Antibody Fv designs against a bacterial cysteine-rich CPCC domain-containing protein

The starting design is an antibody Fv modelled against a bacterial cysteine-rich CPCC domain-containing protein. All structures and rankings here come from computation, and no affinity has been measured. Numbering runs sequentially along each chain.

Target sequence: MYPCQCCGYLTLGENTRDTYEICDVCFWEDDVVQNYDPNFSGGANDPSLNDAKNNYIKYKVADKKNKKFVRNPYSHEIPKK

Starting design: VH: EVKLLESGPGLVAPSESLSITCTISGFSFTDFGVSWIRQPPGKGLEWLGVIQILGDTHFNSLFKSRLSITRDNSKSQVFLEMDSLQTDDTAMYYCAKKGRFLPIAYWGQGTSVTVSS VL: EIVMTQSPKFMSTSIGDRVNITCKATQNVSNRVTWYQQKPGQSPQALIFLASERITGVPARFTGSGSGTDFTLTINNVKSEDLADYFCLQFRGYPYTFGSGTKLEIK

Co-folded model of the target and the binder:
Amino acid sequence: MYPCQCCGYLTLGENTRDTYEICDVCFWEDDVVQNYDPNFSGGANDPSLNDAKNNYIKYKVADKKNKKFVRNPYSHEIPKK
Amino acid sequence: EVKLLESGPGLVAPSESLSITCTISGFSFTDFGVSWIRQPPGKGLEWLGVIQILGDTHFNSLFKSRLSITRDNSKSQVFLEMDSLQTDDTAMYYCAKKGRFLPIAYWGQGTSVTVSS
Amino acid sequence: EIVMTQSPKFMSTSIGDRVNITCKATQNVSNRVTWYQQKPGQSPQALIFLASERITGVPARFTGSGSGTDFTLTINNVKSEDLADYFCLQFRGYPYTFGSGTKLEIK
């Protein structure tokens, strides 16, 4: 499992980033351009990565319009210290 | 409007190579991936592979040894190469562009390829 | 690789009927399923994304349901223009895989 760049939970199945997988917890789509340039908006995700991280803190979702798709992380998705 | 147009050879002899060009025009997101899909006559859809904006590729394992997908972002073109064609490679070949939450969203009209001697 | 088992292969129905087309995945794909319609002589077009979300302009009589491994496309009140082949696609992971397709015919 690979960590989502937005929420940090281990929700991505590929061993590398930038796969365009969609995180089940925050619904961030793993876009190579937005992961590389965290202020770039309008890629696979409307918000930039930095904006999506703030949205996750506030609303528990990368983009508010996708709230209905998200879930809480499972225990195995939480990174260990 | 995003448009995709496939251009290929039409007829290919057995054991020869196939080269198809996908030209993308209109409003386009150069940061999205392009997939190739084929459909043998009267049959279902087969996903062949994808190329992402930085050129990384993923292939259907059944075709991996004889496929190549490349892109030229300056020309808005993606290229499919397939080696060692056989008669069962006869199909309609499509390119398709990714959309949001839609890995295969905008389809070209397809180009017909017949493998025959 | 994730296999999508689609059924039925063929269906003959009457205008006004309700039709169910199913896809079963060999492993959990969450909601990463798209349904396509391919009318005769045309390229496929997306109807439903993320298992249940209608593409803008798709009539409300098309509904998608399911999550995990079992997915259904329902066509309520079938109309003559619904004559087409229908396909599911999973995109949880590579390689992406299509169901084998369903040919819908109108009596």
């Amino acid at each position: 499992m690979y960590p989502c760049q937005c929420c940090g939970y281990l929700t991505l199945g590929e061993n590398t980033r930038d796969t365009y997988e969609i995180c089940d917890v925050c619904f961030w789509e793993d876009d190579v351009v937005q992961n590389y340039d965290p202020n770039f908006s309008g890629g696979a995700n409307d918000p930039s990565l930095n904006d999506a991280k703030n949205n996750y803190i506030k609303y528990k979702v990368a983009d508010k319009k996708n709230k209905k798709f998200v879930r809480n992380p499972y225990s195995h998705e939480i990174p260990k210290k | 409007e995003v448009k995709l147009l496939e251009s290929g050879p039409g007829l290919v002899a057995p054991s020869e190579s196939l080269s198809i060009t996908c030209t993308i025009s209109g409003f386009s997101f150069t940061d999205f991936g392009v997939s190739w899909i084929r459909q043998p006559p009267g049959k279902g859809l087969e996903w062949l592979g994808v190329i992402q904006i930085l050129g990384d590729t993923h292939f259907n394992s059944l075709f991996k040894s004889r496929l190549s997908i490349t892109r030229d972002n300056s020309k808005s073109q993606v290229f499919l190469e397939m080696d060692s064609l056989q008669t069962d490679d006869t199909a309609m070949y499509y390119c398709a562009k990714k959309g949001r939450f839609l890995p295969i969203a905008y389809w070209g009209q397809g180009t017909s390829v017949t493998v025959s001697s | 690789e994730i296999v999508m088992t689609q059924s039925p292969k063929f269906m003959s129905t009457s205008i006004g009927d309700r039709v169910n087309i199913t896809c079963k995945a060999t492993q959990n794909v969450s909601n990463r399923v798209t349904w396509y319609q391919q009318k005769p002589g045309q390229s496929p077009q997306a109807l439903i994304f993320l298992a249940s979300e209608r593409i803008t302009g798709v009539p409300a009589r098309f509904t998608g349901s399911g999550s995990g491994t079992d997915f259904t496309l329902t066509i309520n009140n079938v109309k003559s223009e619904d004559l087409a082949d229908y396909f599911c696609l999973q995109f949880r992971g590579y390689p992406y895989t299509f169901g084998s397709g369903t040919k819908l015919e109108i009596k």

In the middle of the site, heavy-chain F101 rests on target I22, F27 and N66, while heavy-chain K98 pairs with target E29 and lies against Y20. Heavy-chain R100 forms a salt bridge to target D46, and heavy-chain L54 leans on the helix at target V32. Light-chain S30, R32 and R92 converge on target D24. Light-chain L50 covers target F27 and F69, and light-chain E53 pairs with target K68. Each design below is made from the best so far, called the parent.

1. With heavy-chain F32Y and D56S and light-chain Y94T, predicted binding is improved. In CDR-H2, D56 only grazes target D18, whereas serine hydrogen-bonds to it, plausibly a better match than two neighbouring acids. Y32 gives up the phenylalanine's packing on target G43 and A44, and T94 loses a faint touch on target T19. Heavy-chain T30 and H58 pick up G43 and T19 instead. The credit cannot be divided, and all three changes carry forward.

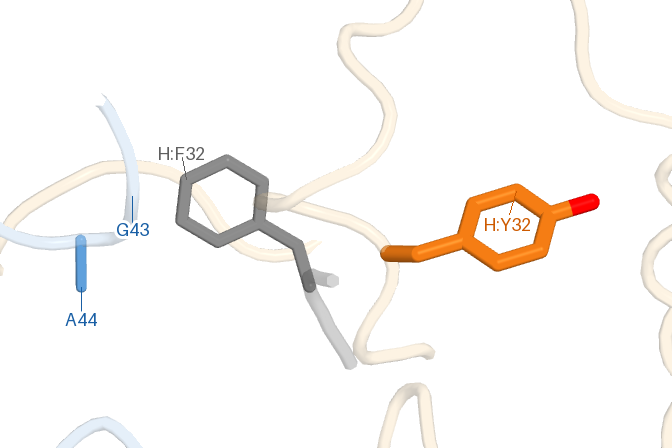
Heavy-chain F32Y near target G43 and A44, with the old side chain gray, the new one orange and target residues blue. Throughout, dashed lines are the polar contacts of just the one model drawn; the text counts only contacts that most of the models share.

2. Heavy-chain F101L with light-chain L50P ranks far lower. In the parent, F101 of CDR-H3 contacts target I22, F27, E29 and N66, and its backbone hydrogen-bonds to E29. Leucine reaches just F27 and F69, while P50 leaves F27 and hardly meets F69. The pose shifts, and heavy-chain L54 comes off target V32. Shrinking both side chains probably leaves the hydrophobic centre poorly covered. The parent stays.

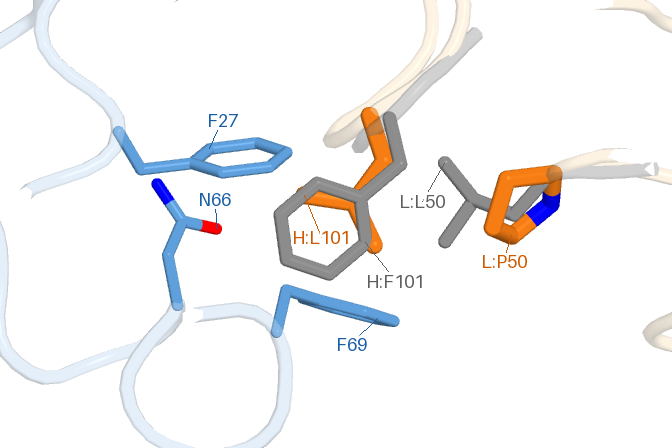
Heavy-chain F101L and light-chain L50P with target F27, N66 and F69, the old binder overlaid on the new pose.

3. The pairing of heavy-chain F101H and light-chain R32K outperforms the parent in silico. Histidine keeps a ring against target I22 and F27, retains the backbone bond to E29 and adds a second hydrogen bond to that acid. K32 preserves the salt bridge to target D24 but loses arginine's bond to the I22 backbone. A polar ring suiting this partly greasy, partly charged spot is the likelier explanation, though it is not isolated. This becomes the parent.

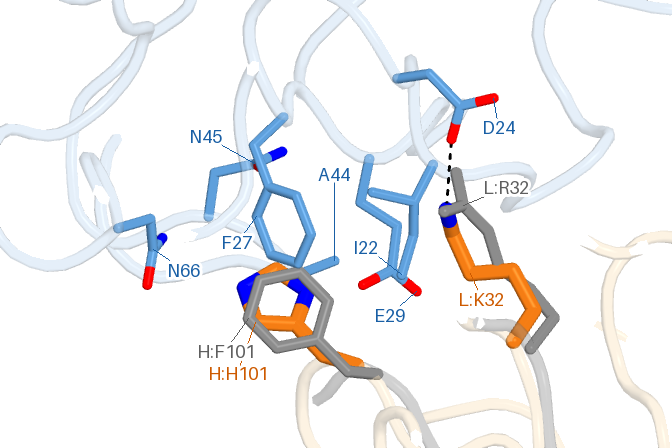
Heavy-chain F101H and light-chain R32K among target I22, D24, F27 and E29.

4. Predicted affinity is much lower with heavy-chain S56D and light-chain S30R. Aspartate forfeits serine's hydrogen bond to target D18. In CDR-L1, R30 turns a hydrogen bond with target D24 into a salt bridge, but also brings positive charge close to target R71. With light-chain K32 and R92 already serving D24, a third cation may add little. Neither change is kept.

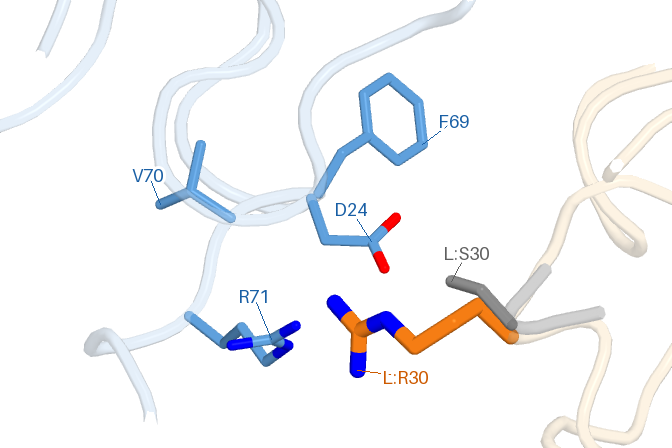
Light-chain S30R with target D24, F69 and R71.

5. Heavy-chain S56A plus light-chain L50F is predicted to be strongly deleterious. Alanine has no hydroxyl to offer target D18 and only brushes it. In CDR-L2, F50 keeps leucine's contacts with target F27 and F69 and extends to I22. The lost hydrogen bond or an awkward fit for the larger ring could be responsible, and the parent is retained.

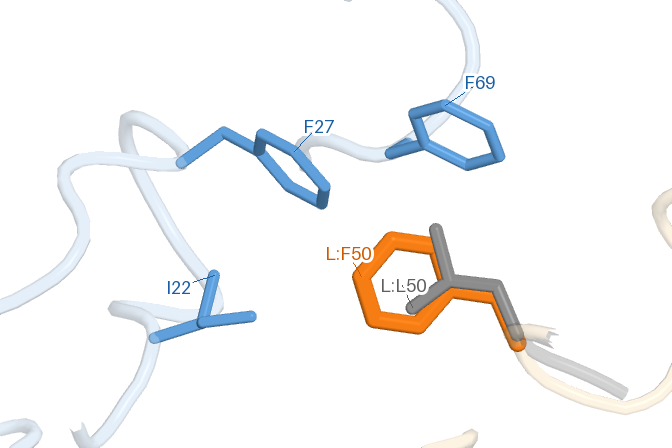
Light-chain L50F beside target I22, F27 and F69.

6. Light-chain K32L, L50N and R92S together rank far below the parent. The model cannot place this Fv with confidence, so there are no new contacts to read. The changes remove both cations paired with target D24 and put a polar amide where leucine covered target F27 and F69, which likely undermines two anchors at once. All are dropped.

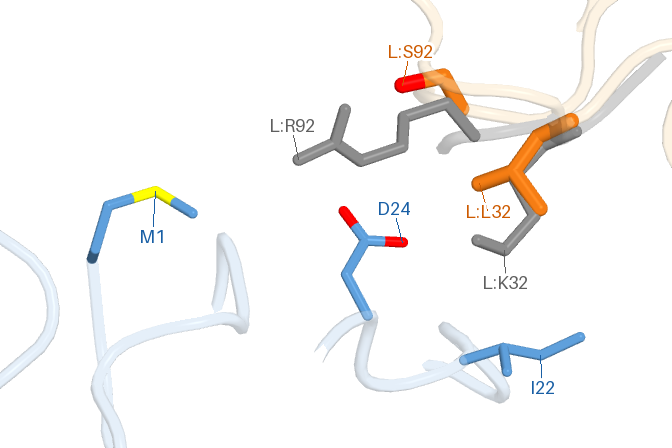
Light-chain K32L and R92S near target M1, I22 and D24, with the variant superimposed on the earlier design's pose.

7. With heavy-chain Y32F and light-chain E53M, predicted binding is sharply reduced. In the current parent, Y32 of CDR-H1 packs against target G43 and A44 and hydrogen-bonds to their backbone, while phenylalanine holds no stable contact. M53 still lies on target F69 but cannot form the salt bridge to K68. The Fv takes a different pose, perhaps because polar ties go on both chains. The parent stands.

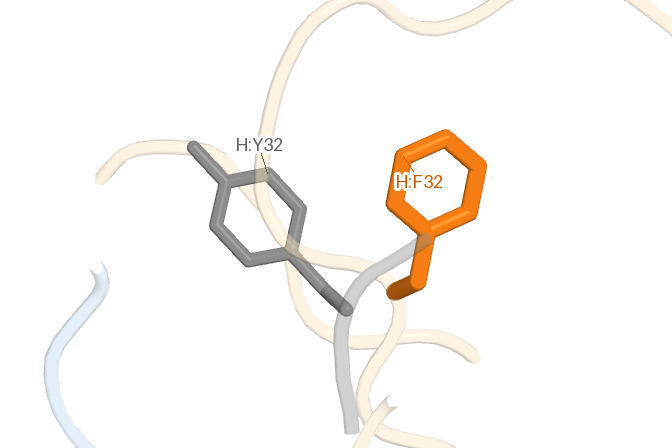
Heavy-chain Y32F, with the old binder overlaid on the new pose and no target residue near enough to draw.

8. The design with heavy-chain L54T and light-chain L50F underperforms by a wide margin in silico. L54 sits against the helical target residues V32 and V33, whereas the shorter, more polar threonine just skims V32. F50 again adds target I22 to F27 and F69. Its appearance in two low-ranking designs casts suspicion on it, but each also loses a heavy-chain contact. Both changes are discarded.

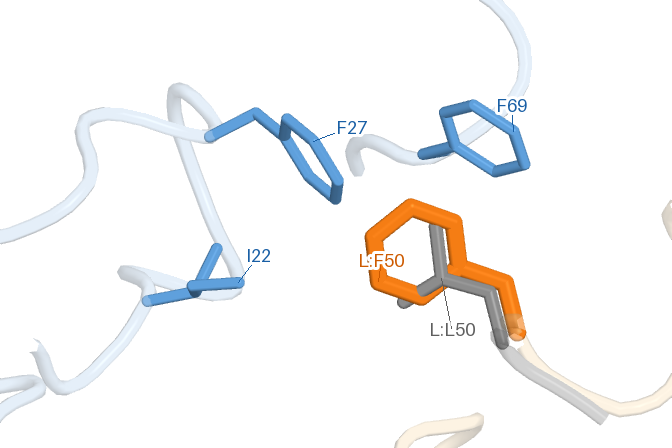
Light-chain L50F and target I22, F27 and F69.

9. Heavy-chain F29N with light-chain S30K and N31M gives much lower predicted affinity. K30 behaves like the earlier arginine, bridging to target D24 while approaching R71. M31 makes fuller contact with target F69 than asparagine does, and N29 loses a slight touch on target G42. Repulsion from R71 may contribute. So may removing F29, since a phenylalanine there usually supports CDR-H1 from within. Nothing carries forward.

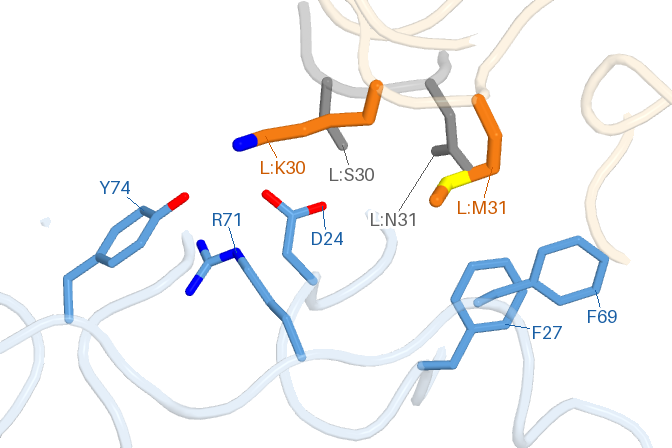
Light-chain S30K and N31M with target D24, F69 and R71.

10. Light-chain K32R together with P95Q is predicted to be beneficial. Arginine keeps the packing on target I22 and the salt bridge to D24, and regains the hydrogen bond to the I22 backbone. Position 95 has no lasting target contact as either residue, so any effect is presumably indirect, through the shape of CDR-L3. Meanwhile, heavy-chain Y32 loses its packing on target G43 and A44, and heavy-chain S56 its bond to target D18, so the contacts only partly explain the gain. This is the new parent.

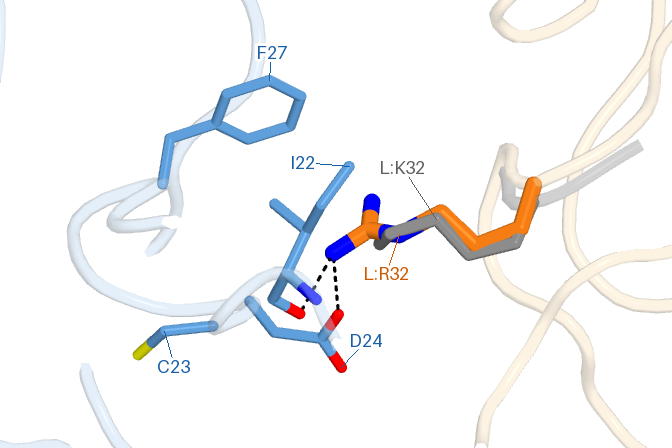
Light-chain K32R next to target I22, D24 and F27.

11. Predicted binding is reduced by heavy-chain H101F with light-chain L50P and E53T. In this parent, H101 has side-chain hydrogen bonds to target E29 and N66. Phenylalanine keeps the packing and the backbone bond but can make neither of those. P50 retains target F69 without F27, and T53 gives up the salt bridge to target K68. Any of these losses could matter, and the parent is kept.

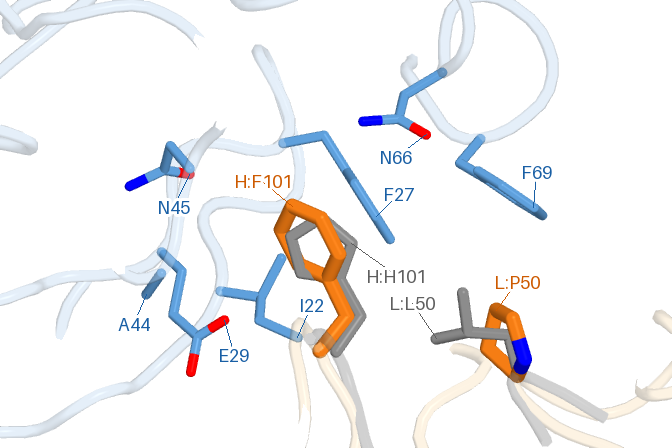
Heavy-chain H101F and light-chain L50P with target F27, E29, N66 and F69.

12. Heavy-chain I53T and R100L rank lower than the parent. R100 hydrogen-bonds to the target G43 backbone, packs against A44 and D46, and pairs with the D46 charge. Leucine merely grazes target A44 and K65, and heavy-chain H101 also loses its backbone bond to target E29. T53 settles onto target V33, but that apparently cannot make up for the missing arginine. Neither is adopted.

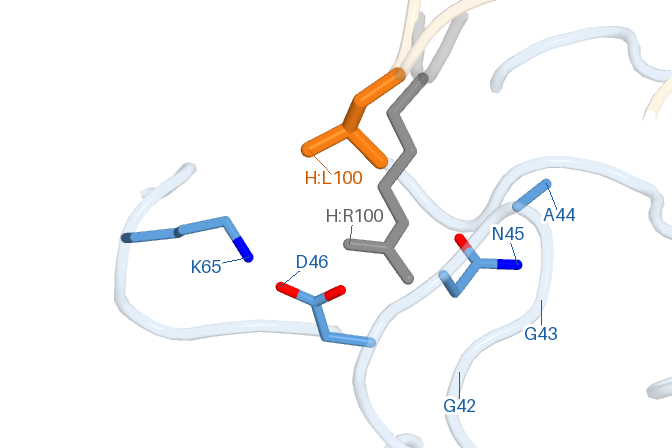
Heavy-chain R100L beside target G43, A44, D46 and K65.

13. Combining heavy-chain H101F with light-chain R32K and R92Y lowers predicted affinity greatly. F101 packs on target I22, F27 and N66 but loses all contact with E29. K32 keeps its salt bridge to target D24 without the I22 backbone bond, and Y92 scarcely reaches D24. Since K32 was part of an earlier improvement, the losses at 101 and 92 are the stronger suspects. The parent remains.

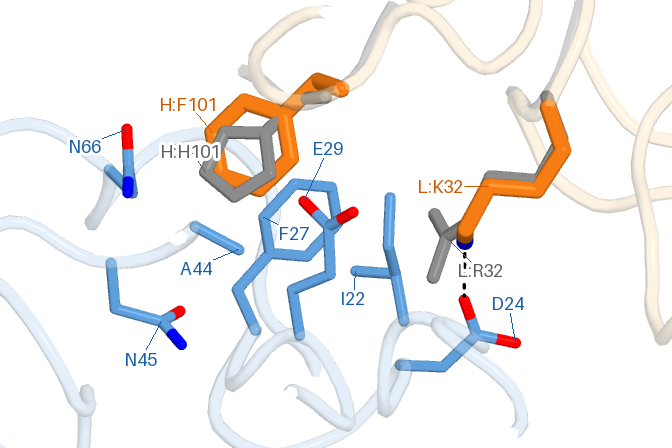
Heavy-chain H101F and light-chain R32K with target I22, D24, E29 and N66.

14. Heavy-chain S56D and H101Y with light-chain R32L underperform heavily in silico. D56 sets a negative charge beside target D18. Tyrosine covers target I22 and F27 and hydrogen-bonds to N66, but does not engage E29 as histidine does. L32 packs against target I22 and F27 at the cost of the D24 salt bridge and the I22 backbone bond. Pairing with three target acids deteriorates, which probably outweighs the added hydrophobic contact. These changes are left behind.

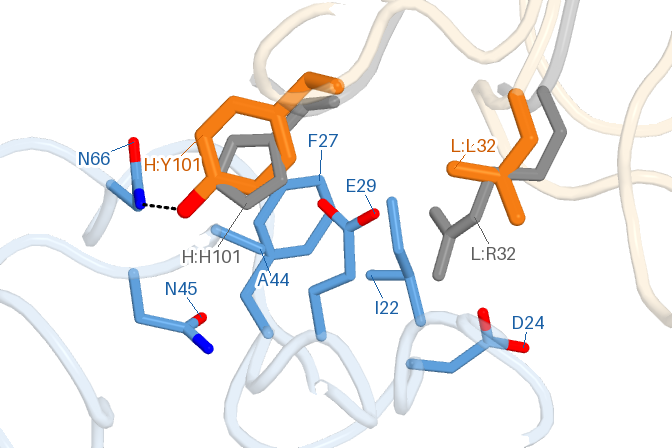
Heavy-chain H101Y and light-chain R32L among target I22, D24, F27, E29 and N66.

15. Heavy-chain H58N with light-chain L50W ranks much lower. H58 hydrogen-bonds to target E14 in the parent, and asparagine finds no consistent partner. Tryptophan contacts the same target F27 and F69 as leucine, while heavy-chain K98 comes away from target Y20. The bulky ring may disturb the seating, although the lost E14 bond is also a candidate. The parent is unchanged.

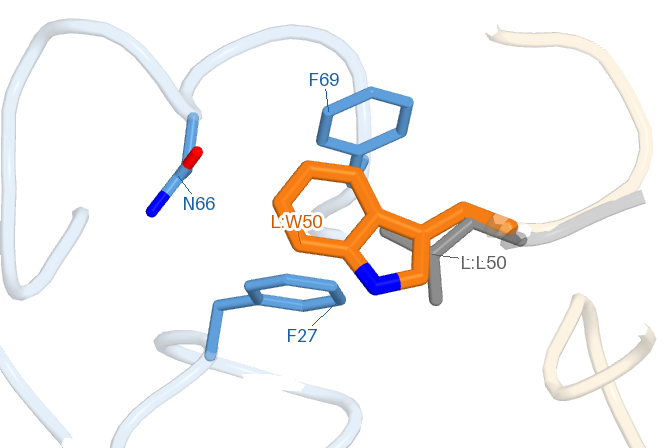
Light-chain L50W with target F27, N66 and F69.

16. Heavy-chain R100T plus light-chain G93E is predicted to be deleterious. Short, neutral threonine only brushes target A44, losing the G43 backbone bond and the D46 salt bridge. E93 makes no stable contact where glycine lightly touches target E21, itself an acid. Together with design 12, this suggests that position 100 needs arginine's reach and charge. Both changes are set aside.

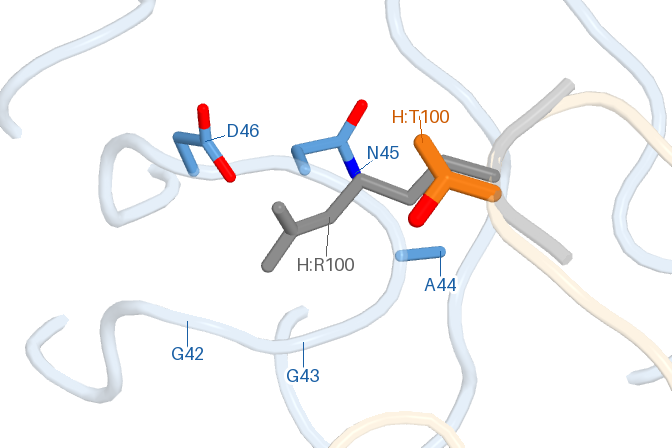
Heavy-chain R100T near target G43, A44 and D46.

17. With light-chain R92H and T94N, predicted affinity is lower. Histidine, shorter and mostly uncharged, does not maintain the salt bridge from CDR-L3 to target D24. N94 preserves threonine's hydrogen bond to target E14 but not its packing on T19. The missing charge pair is a plausible cause, consistent with designs 6 and 13, and the parent stays.

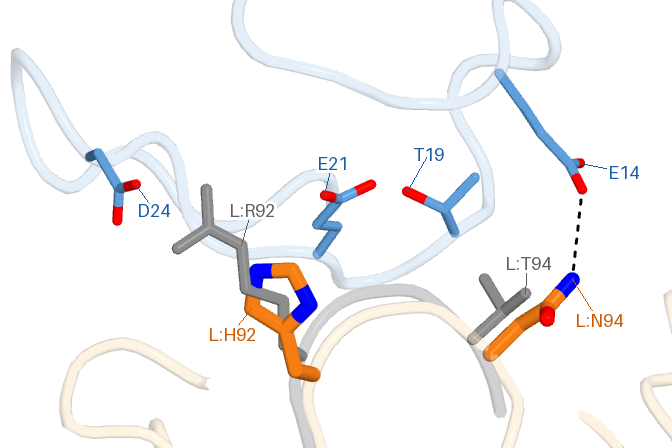
Light-chain T94N and R92H with target E14, T19 and D24.

The best overall is design 10, which ranks far above the start and has a confidently predicted interface. Its net changes are heavy-chain F32Y, D56S and F101H and light-chain Y94T and P95Q.

Final design: VH: EVKLLESGPGLVAPSESLSITCTISGFSFTDYGVSWIRQPPGKGLEWLGVIQILGSTHFNSLFKSRLSITRDNSKSQVFLEMDSLQTDDTAMYYCAKKGRHLPIAYWGQGTSVTVSS VL: EIVMTQSPKFMSTSIGDRVNITCKATQNVSNRVTWYQQKPGQSPQALIFLASERITGVPARFTGSGSGTDFTLTINNVKSEDLADYFCLQFRGTQYTFGSGTKLEIK

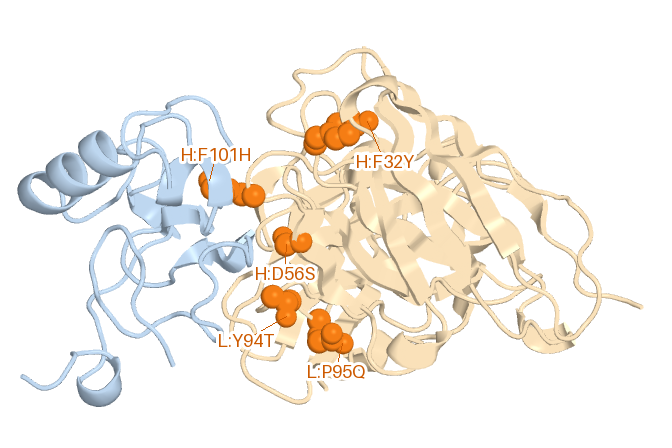
The whole final complex, with the target pale blue, the binder pale orange and side chains that differ from the start as orange spheres.

Every design changes several residues, so preferences at single positions are inferences. The predictions favor long cations facing the target's acids: heavy-chain K98 at E29, heavy-chain R100 at D46, and light-chain R32 and R92 at D24. At the centre they favor heavy-chain H101, a ring that covers target I22 and F27 while hydrogen-bonding to E29 and N66. Leucine suits light-chain 50 over target F27 and F69, and heavy-chain 54 over target V32 and V33. Around the rim, they favor light-chain E53 for target K68, heavy-chain H58 and light-chain T94 for target E14, and a small, neutral serine at heavy-chain 56 beside target D18.

They disfavor an acid at heavy-chain 56, a cation at light-chain 30 near target R71, and proline or large aromatics at light-chain 50. Above all, they argue against giving up the salt bridges, since every design that replaces a bridging residue with a neutral one ranks lower.